The target was an MTH865 family protein from Halorubellus.

Target sequence: MPEDATKWSSVERDREAAERAVRQRLAVVLADVAFPVEDQLAVAAAVDAPHSQRVTVGDRRFTAMELAVRLEPYQDFPYESLDALVDDVVAGLREEELL

Starting binder sequence: NNLLNGRIYEFEYYLPLKKDNKLVVVVLIVFPDGTFEVVVEGDDDDLELSDEDIRRIRRIARFMLKWRRRHGGGFEEEERRRRQ

The predicted pose of the binder on its target:
């Protein structure tokens, strides 16, 4: 169905754009994390006001602390780099069907 | 020492509605015996919290307490520094 194929292509572009936006936002939010980072509390401690710091994923809004708690089960500490940490965060967002 | 005197903290939570999540403020009340209570502040009485929302909010509350202890391990100490 051409309409279905067009809709699928648009959804995939939107998902890719949402992931890029999340990765860019996380680079800002997590800018002060010192590596290697040993656990989620250390990550949260480096985030400015994590209990109110907002992170948008697609069309949904979260606080940094909410995401930290929700995504911790998908993370495998310690992390040696921001890229490794963010990759697992994105994977967790996909598993939670938020991305 | 504020935790022993019934400290009050706040955090924001986006309540997961189907198309749009609503921002609510959660008041975390920590009693001297180390127990805590959460109260969701809302102006809307038809705000219905599911059991899953309540469990998630309480999990966040426990994480926040751990975070406050580690990050603000000298919470009273940090406030003294700010006053200086």
């Amino acid at each position: 169905m051409p309409e279905d194929a067009t809709k699928w292509s648009s959804v995939e572009r939107d998902r890719e754009a949402a992931e890029r936006a999340v990765r860019q936002r996380l680079a800002v939010v997590l800018a002060d994390v010192a590596f290697p980072v040993e656990d989620q509390l250390a990550v949260a401690a480096a985030v400015d006001a994590p209990h109110s710091q907002r992170v948008t994923v697609g069309d949904r809004r979260f606080t940094a602390m909410e995401l930290a708690v929700r995504l911790e089960p998908y993370q495998d500490f310690p992390y040696e780099s921001l890229d490794a940490l963010v990759d697992d965060v994105v994977a967790g967002l996909r598993e939670e069907e938020l991305l | 020492n504020n935790l022993l005197n019934g400290r009050i903290y706040e955090f924001e939570y986006y309540l997961p509605l189907k198309k749009d999540n609503k921002l609510v403020v959660v008041v975390l009340i920590v009693f001297p015996d180390g127990t805590f209570e959460v109260v969701v502040e809302g102006d809307d009485d038809d705000l219905e919290l599911s059991d899953e929302d309540i469990r998630r909010i309480r999990r966040i509350a426990r994480f926040m307490l751990k975070w406050r202890r580690r990050h603000g391990g000298g919470f009273e100490e940090e406030e003294r520094r700010r006053r200086q």

All structures and outcomes described here were computed, and none was measured.

The first variant carried the binder mutations I60L/R68A. Both sites lay in helix 1, where I60 rested against target M65, E66 and V69, and R68 grazed target H51. Computed binding went down. L60 reached only M65, and the backbone hydrogen bond from binder E12 to target H51 disappeared. Isoleucine's shape may have suited this surface better, although R68A could have contributed.

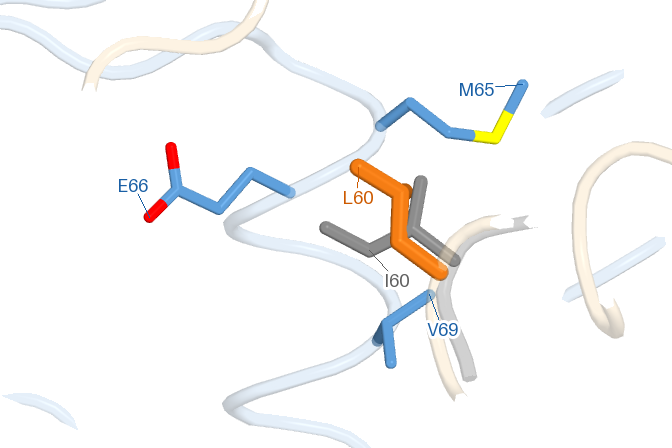
I60L beside target M65, E66 and V69, with the old side chain gray, the new one orange and target residues blue. These views use one predicted model apiece and draw its polar contacts as dashes; the description keeps to bonds found in a majority of the models.

E12K/Y14R altered strand 1. E12 had formed a salt bridge with target R54, while Y14 hydrogen-bonded to that arginine and lay against it and target R61, F62 and T63. Computed binding fell sharply, and the binder could not be placed reliably. Two new positive charges facing target arginines were probably repelled.

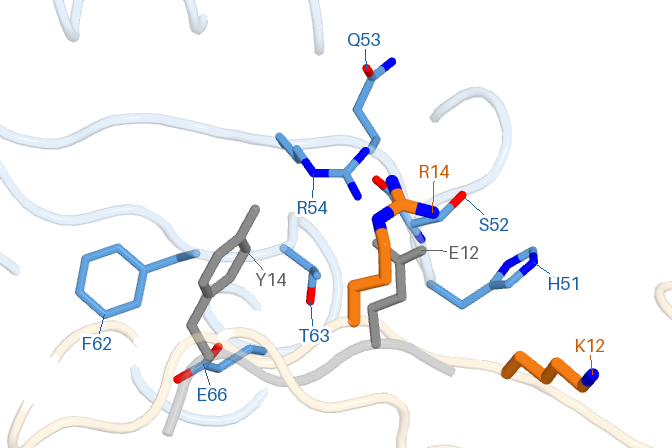
E12K/Y14R overlaid on the earlier pose, near target H51, R54, F62 and T63.

Y14R/D20K replaced the same tyrosine along with a loop aspartate that had no stable target contact. Computed binding went down steeply, leaving no dependable model of the complex. The shared mutation pointed to Y14R, although it was never tested alone.

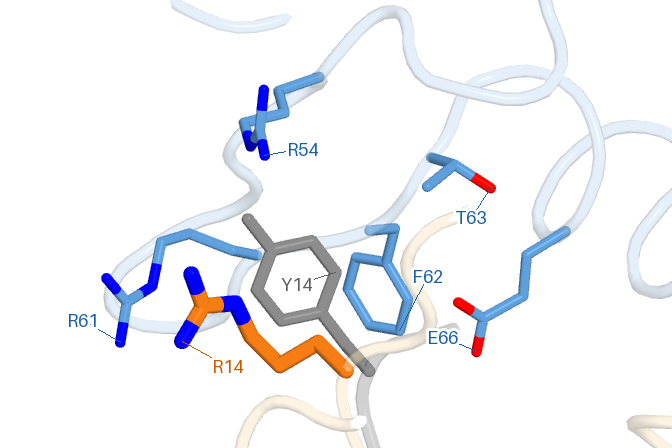
Y14R overlaid on the earlier pose, near target R54, R61, F62 and T63.

In F11H/H71L, the original strand 1 phenylalanine had touched target H51, and the helix 1 histidine had touched target A45. Computed binding dropped far below that of the working design. The binder's position was uncertain, so neither mutation could be singled out.

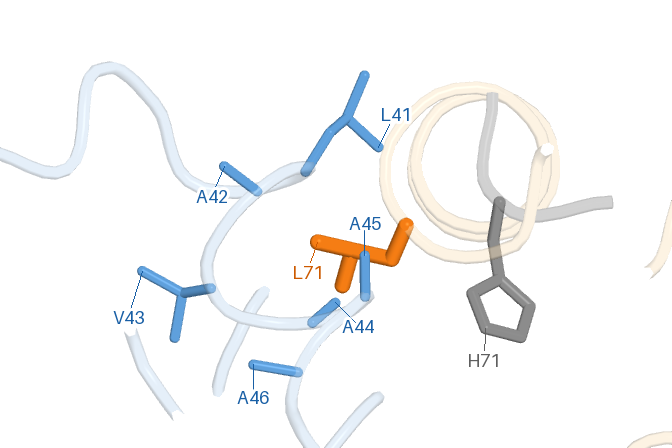
H71L overlaid on the earlier pose, near target L41, A44 and A45.

Y13L/M64T removed a strand 1 ring lying against target E66 and a helix 1 methionine touching target M65. Computed binding declined. T64 hydrogen-bonded to target H51, but L13 only brushed target T63 and E66, and binder I60 lost target M65 and E66. The smaller side chains probably filled this region less well.

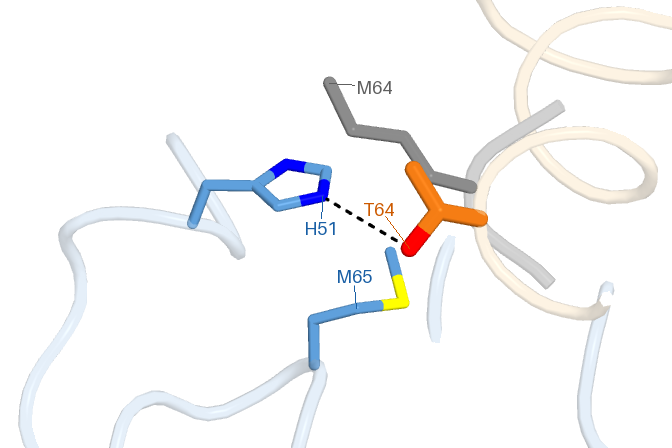
M64T beside target H51 and M65.

Y13F/L23E took the hydroxyl from the ring next to target E66 and charged a strand 2 position that had only skimmed target R54. Computed binding went down heavily, with no trustworthy pose to explain it. A charge replacing leucine might have disturbed the binder's own fold.

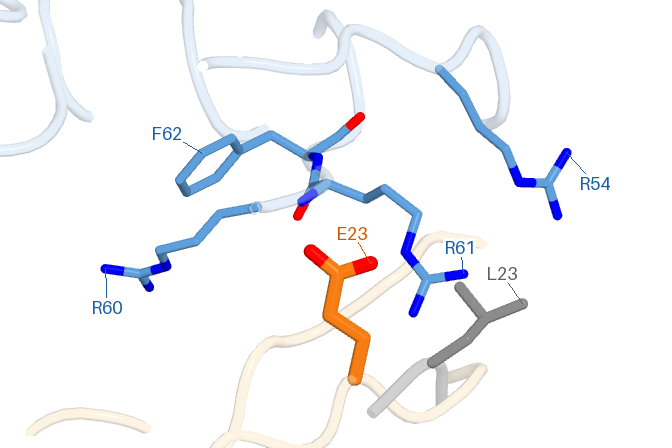
L23E overlaid on the earlier pose, near target R54, R60, R61 and F62.

L17Y/K18E changed two loop residues, neither in consistent contact with the target. Computed binding went up greatly, and this variant became the working design. Y17 settled against target D59 and R60, while E18 made no lasting contact. The ring probably extended the interface, and the charge reversal may have suited the nearby target arginines. The gain came despite binder E12 and Y14 losing their polar bonds to target R54.

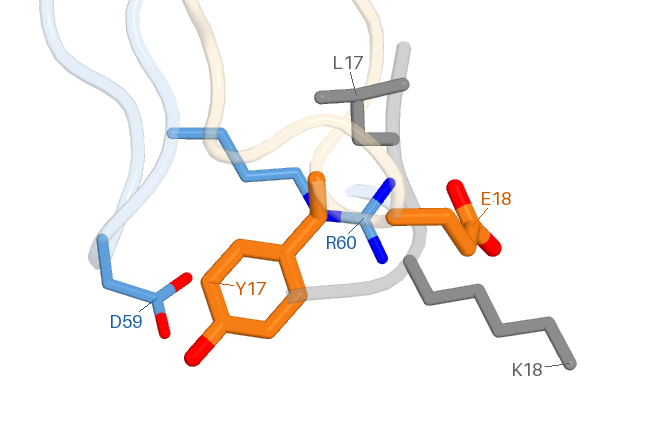
L17Y/K18E beside target D59 and R60.

F11R/N21I replaced the ring touching target H51 and a loop asparagine that held target R61 through two hydrogen bonds. Computed binding fell markedly. The binder shifted, R11 found no stable partner, and I21 kept only its backbone bond. Isoleucine could not supply the side-chain bond, and the loss of binder E12's pairing with target H51 suggested that strand 1 had also loosened.

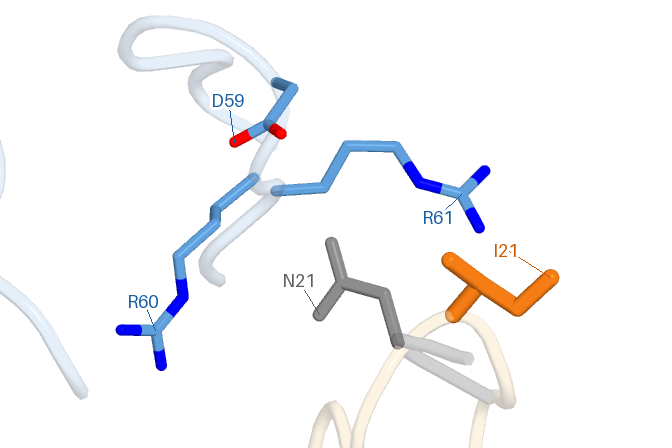
N21I beside target D59, R60 and R61.

Y13H/H71I altered the tyrosine against target E66 and the histidine beside target A45, which in the working design also hydrogen-bonded to the backbone of target L41. A large drop in computed binding followed. I71 kept A45 but could not form the bond. In a shifted pose, H13 met target H51 while binder F11 and E12 lost it, again suggesting a displaced strand.

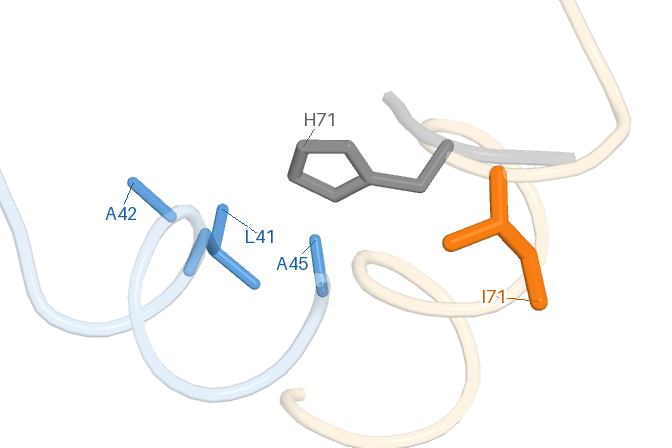
H71I beside target L41, A42 and A45.

N21F/R70W removed the asparagine bonded to target R61 and a helix 1 arginine that touched target L41 and formed a salt bridge with target D39. Computed binding went down sharply. The binder moved, bringing F21 against target R60 and L98, and W70 against target A45. These contacts apparently could not replace the polar anchors.

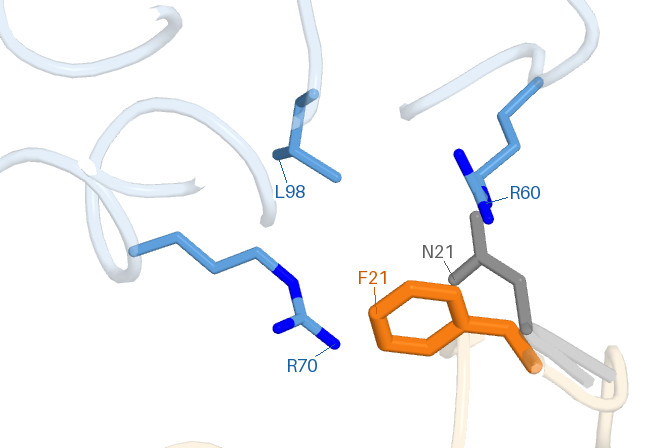
N21F with the old binder overlaid on the new pose, near target R60, R70 and L98.

N21G/K66E deleted the side chain bonded to target R61 and reversed a helix 1 charge beside target L41. Computed binding decreased. The pose shifted, with E66 still touching target L41 but G21 no longer engaging the target. Glycine may have loosened the loop, and the new glutamate may have been unwelcome near the target's acidic E38 and D39.

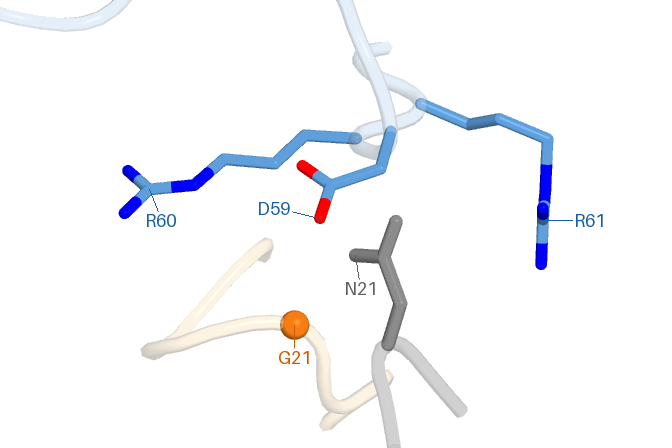
N21G beside target D59, R60 and R61.

R56M/K66E combined the same reversal beside target L41 with replacement of a helix 1 arginine close to the like charge of target R70. Computed binding went down. M56 lay against target E66 and R70, but the binder moved and its F11 and E12 lost target H51. Any relief of repulsion seemed insufficient, and the recurring K66E was a plausible contributor.

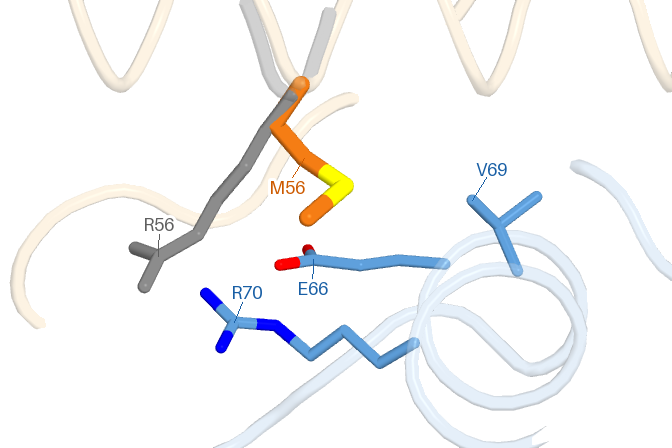
R56M beside target E66, V69 and R70.

W67F/H71Y exchanged two rings in helix 1. W67 had touched target A44, P50 and M65, and H71 had contacted target L41 and A45. Computed binding went up, and the variant was adopted as the working design. F67 covered target L41, A44 and A45, with Y71 also on L41 and A45, while binder F11 gained target M65. Together, the rings probably fitted this nonpolar helical face more closely.

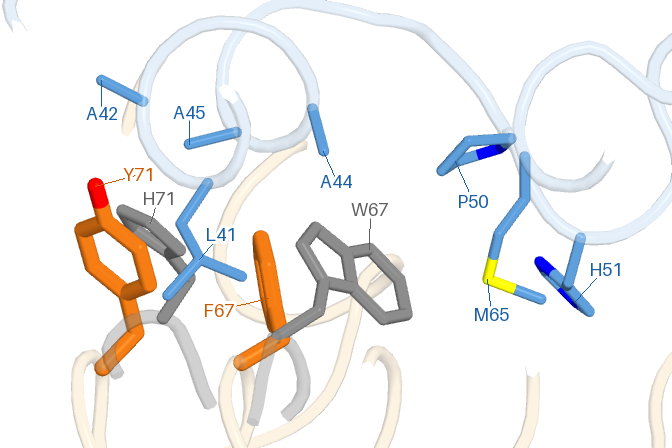
W67F/H71Y beside target L41, A44, A45, P50 and M65.

R56Y/E76I replaced the arginine now touching target R70 and a helix 2 glutamate with no regular target contact. Computed binding fell steeply. Y56 still touched R70 and I76 gained no partner, but binder F11 lost target M65 and binder F75 lost target H51. The contacts at the mutated sites did not explain so large a drop.

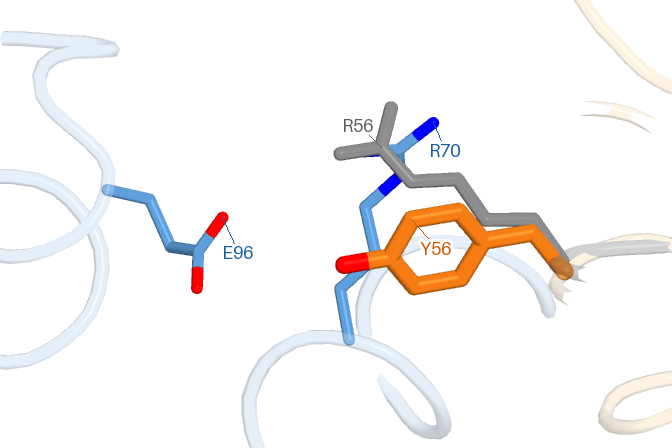
R56Y beside target R70 and E96.

P16L/I60V changed a loop proline without a consistent target partner and the isoleucine spanning target M65, E66 and V69. Computed binding went down substantially. L16 grazed target R54, T63 and E66, V60 retained only target V69, and binder E12 lost its bond to target H51. Like leucine, valine appeared unable to span the patch, and removing proline may also have relaxed the loop.

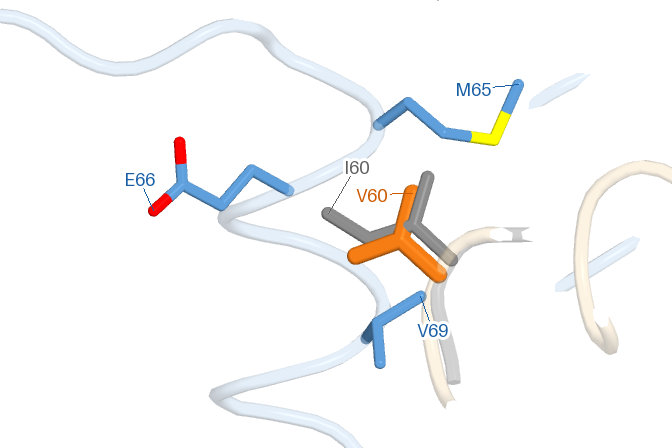
I60V beside target M65, E66 and V69.

Y17P/Y71M replaced one tyrosine hydrogen-bonded to target D59 and another covering target L41 and A45. Computed binding held about level, and the working design was retained. P17 touched target D59 and R60, M71 kept target A45, and binder N21 gained a bond to the backbone of target D59. Neither tyrosine seemed indispensable when its replacement maintained contact.

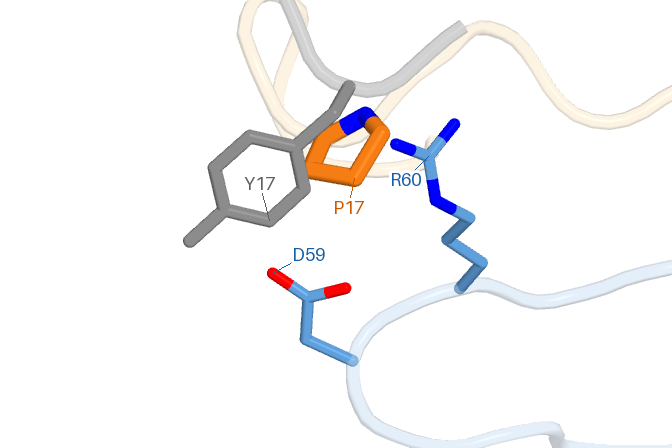
Y17P beside target D59 and R60.

N21Q/R83K lengthened the amide bonded to target R61 and altered a helix 2 arginine paired with target D48. Computed binding was essentially unchanged, so neither mutation was kept. Q21 still hydrogen-bonded to the backbone of R61, and K83 preserved the salt bridge. Both replacements probably retained the chemistry that mattered.

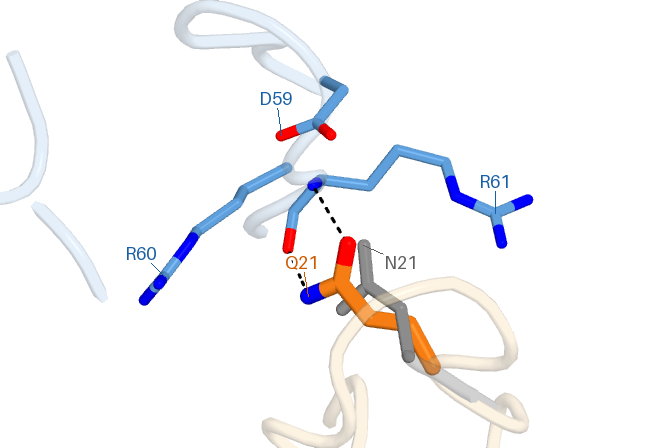
N21Q beside target D59, R60 and R61.

F11R/R82D removed the ring now against target M65 and a helix 2 arginine that formed salt bridges with target D32 and D48 and hydrogen-bonded to the backbone of target A45. Computed binding dropped severely. The binder shifted, and neither new residue held a contact. Aspartate was probably repelled by the acidic patch, while arginine was likely a poor partner for the nonpolar methionine.

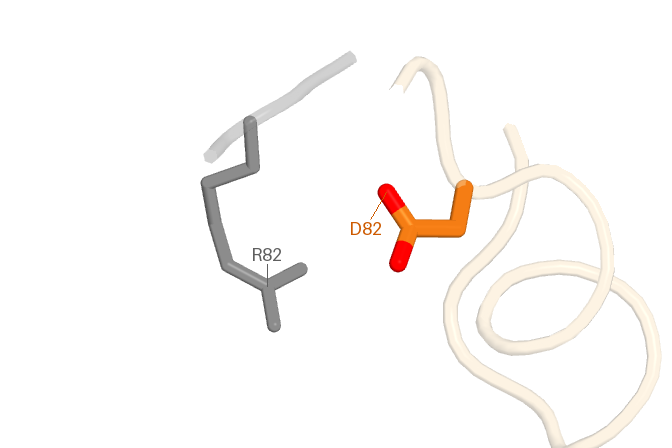
R82D, with the old binder overlaid on the new pose.

E79D/R82Y shortened a helix 2 glutamate lying against the like-charged target D48 and replaced the arginine bridging target D32 and D48. Computed binding went down. Neither new residue engaged the target consistently, and binder R83 also lost its salt bridge to D48. Weaker charge pairing along helix 2 was the likely cause.

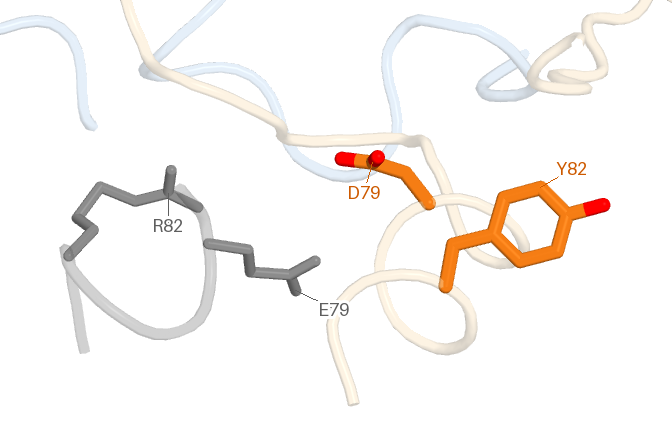
E79D/R82Y, with the old binder overlaid on the new pose.

The best design overall carried L17Y/K18E/W67F/H71Y. Its computed binding was far above that of the starting binder, and its interface was modelled with confidence.

Final binder sequence: NNLLNGRIYEFEYYLPYEKDNKLVVVVLIVFPDGTFEVVVEGDDDDLELSDEDIRRIRRIARFMLKFRRRYGGGFEEEERRRRQ

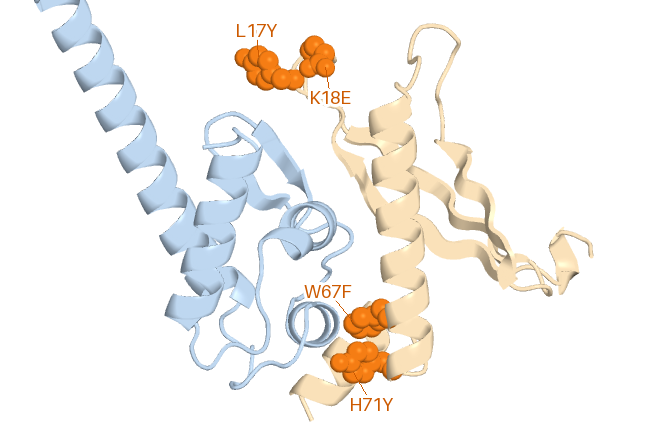
The final complex, with the target pale blue, the binder pale orange and side chains differing from the start shown as orange spheres.

Because mutations came in pairs, preferences at single positions remained inferences. The predictions favored nonpolar coverage of target L41, A44, A45, M65 and V69 by binder I60, F63, M64, F67 and Y71, with methionine tolerated at 71. Alongside this, they favored aromatic residues at binder positions 11, 13 and 14 and an intact backbone bond from binder E12 to target H51. The adjoining binder loop did best with tyrosine or proline at 17 against target D59, glutamate at 18, and an amide at 21 to bond to the backbone of target R61. Positive charges were favored at binder 70, facing target D39, and at 82 and 83, facing the target's D32/D48 patch.

The predictions argued against positive charges at binder positions 11, 12 and 14, acidic residues at 66 and 82, and leucine or valine at 60. Variants that replaced binder Y13 or R56, or removed the amide at 21, all lowered computed binding, as did every variant that shifted the overall pose.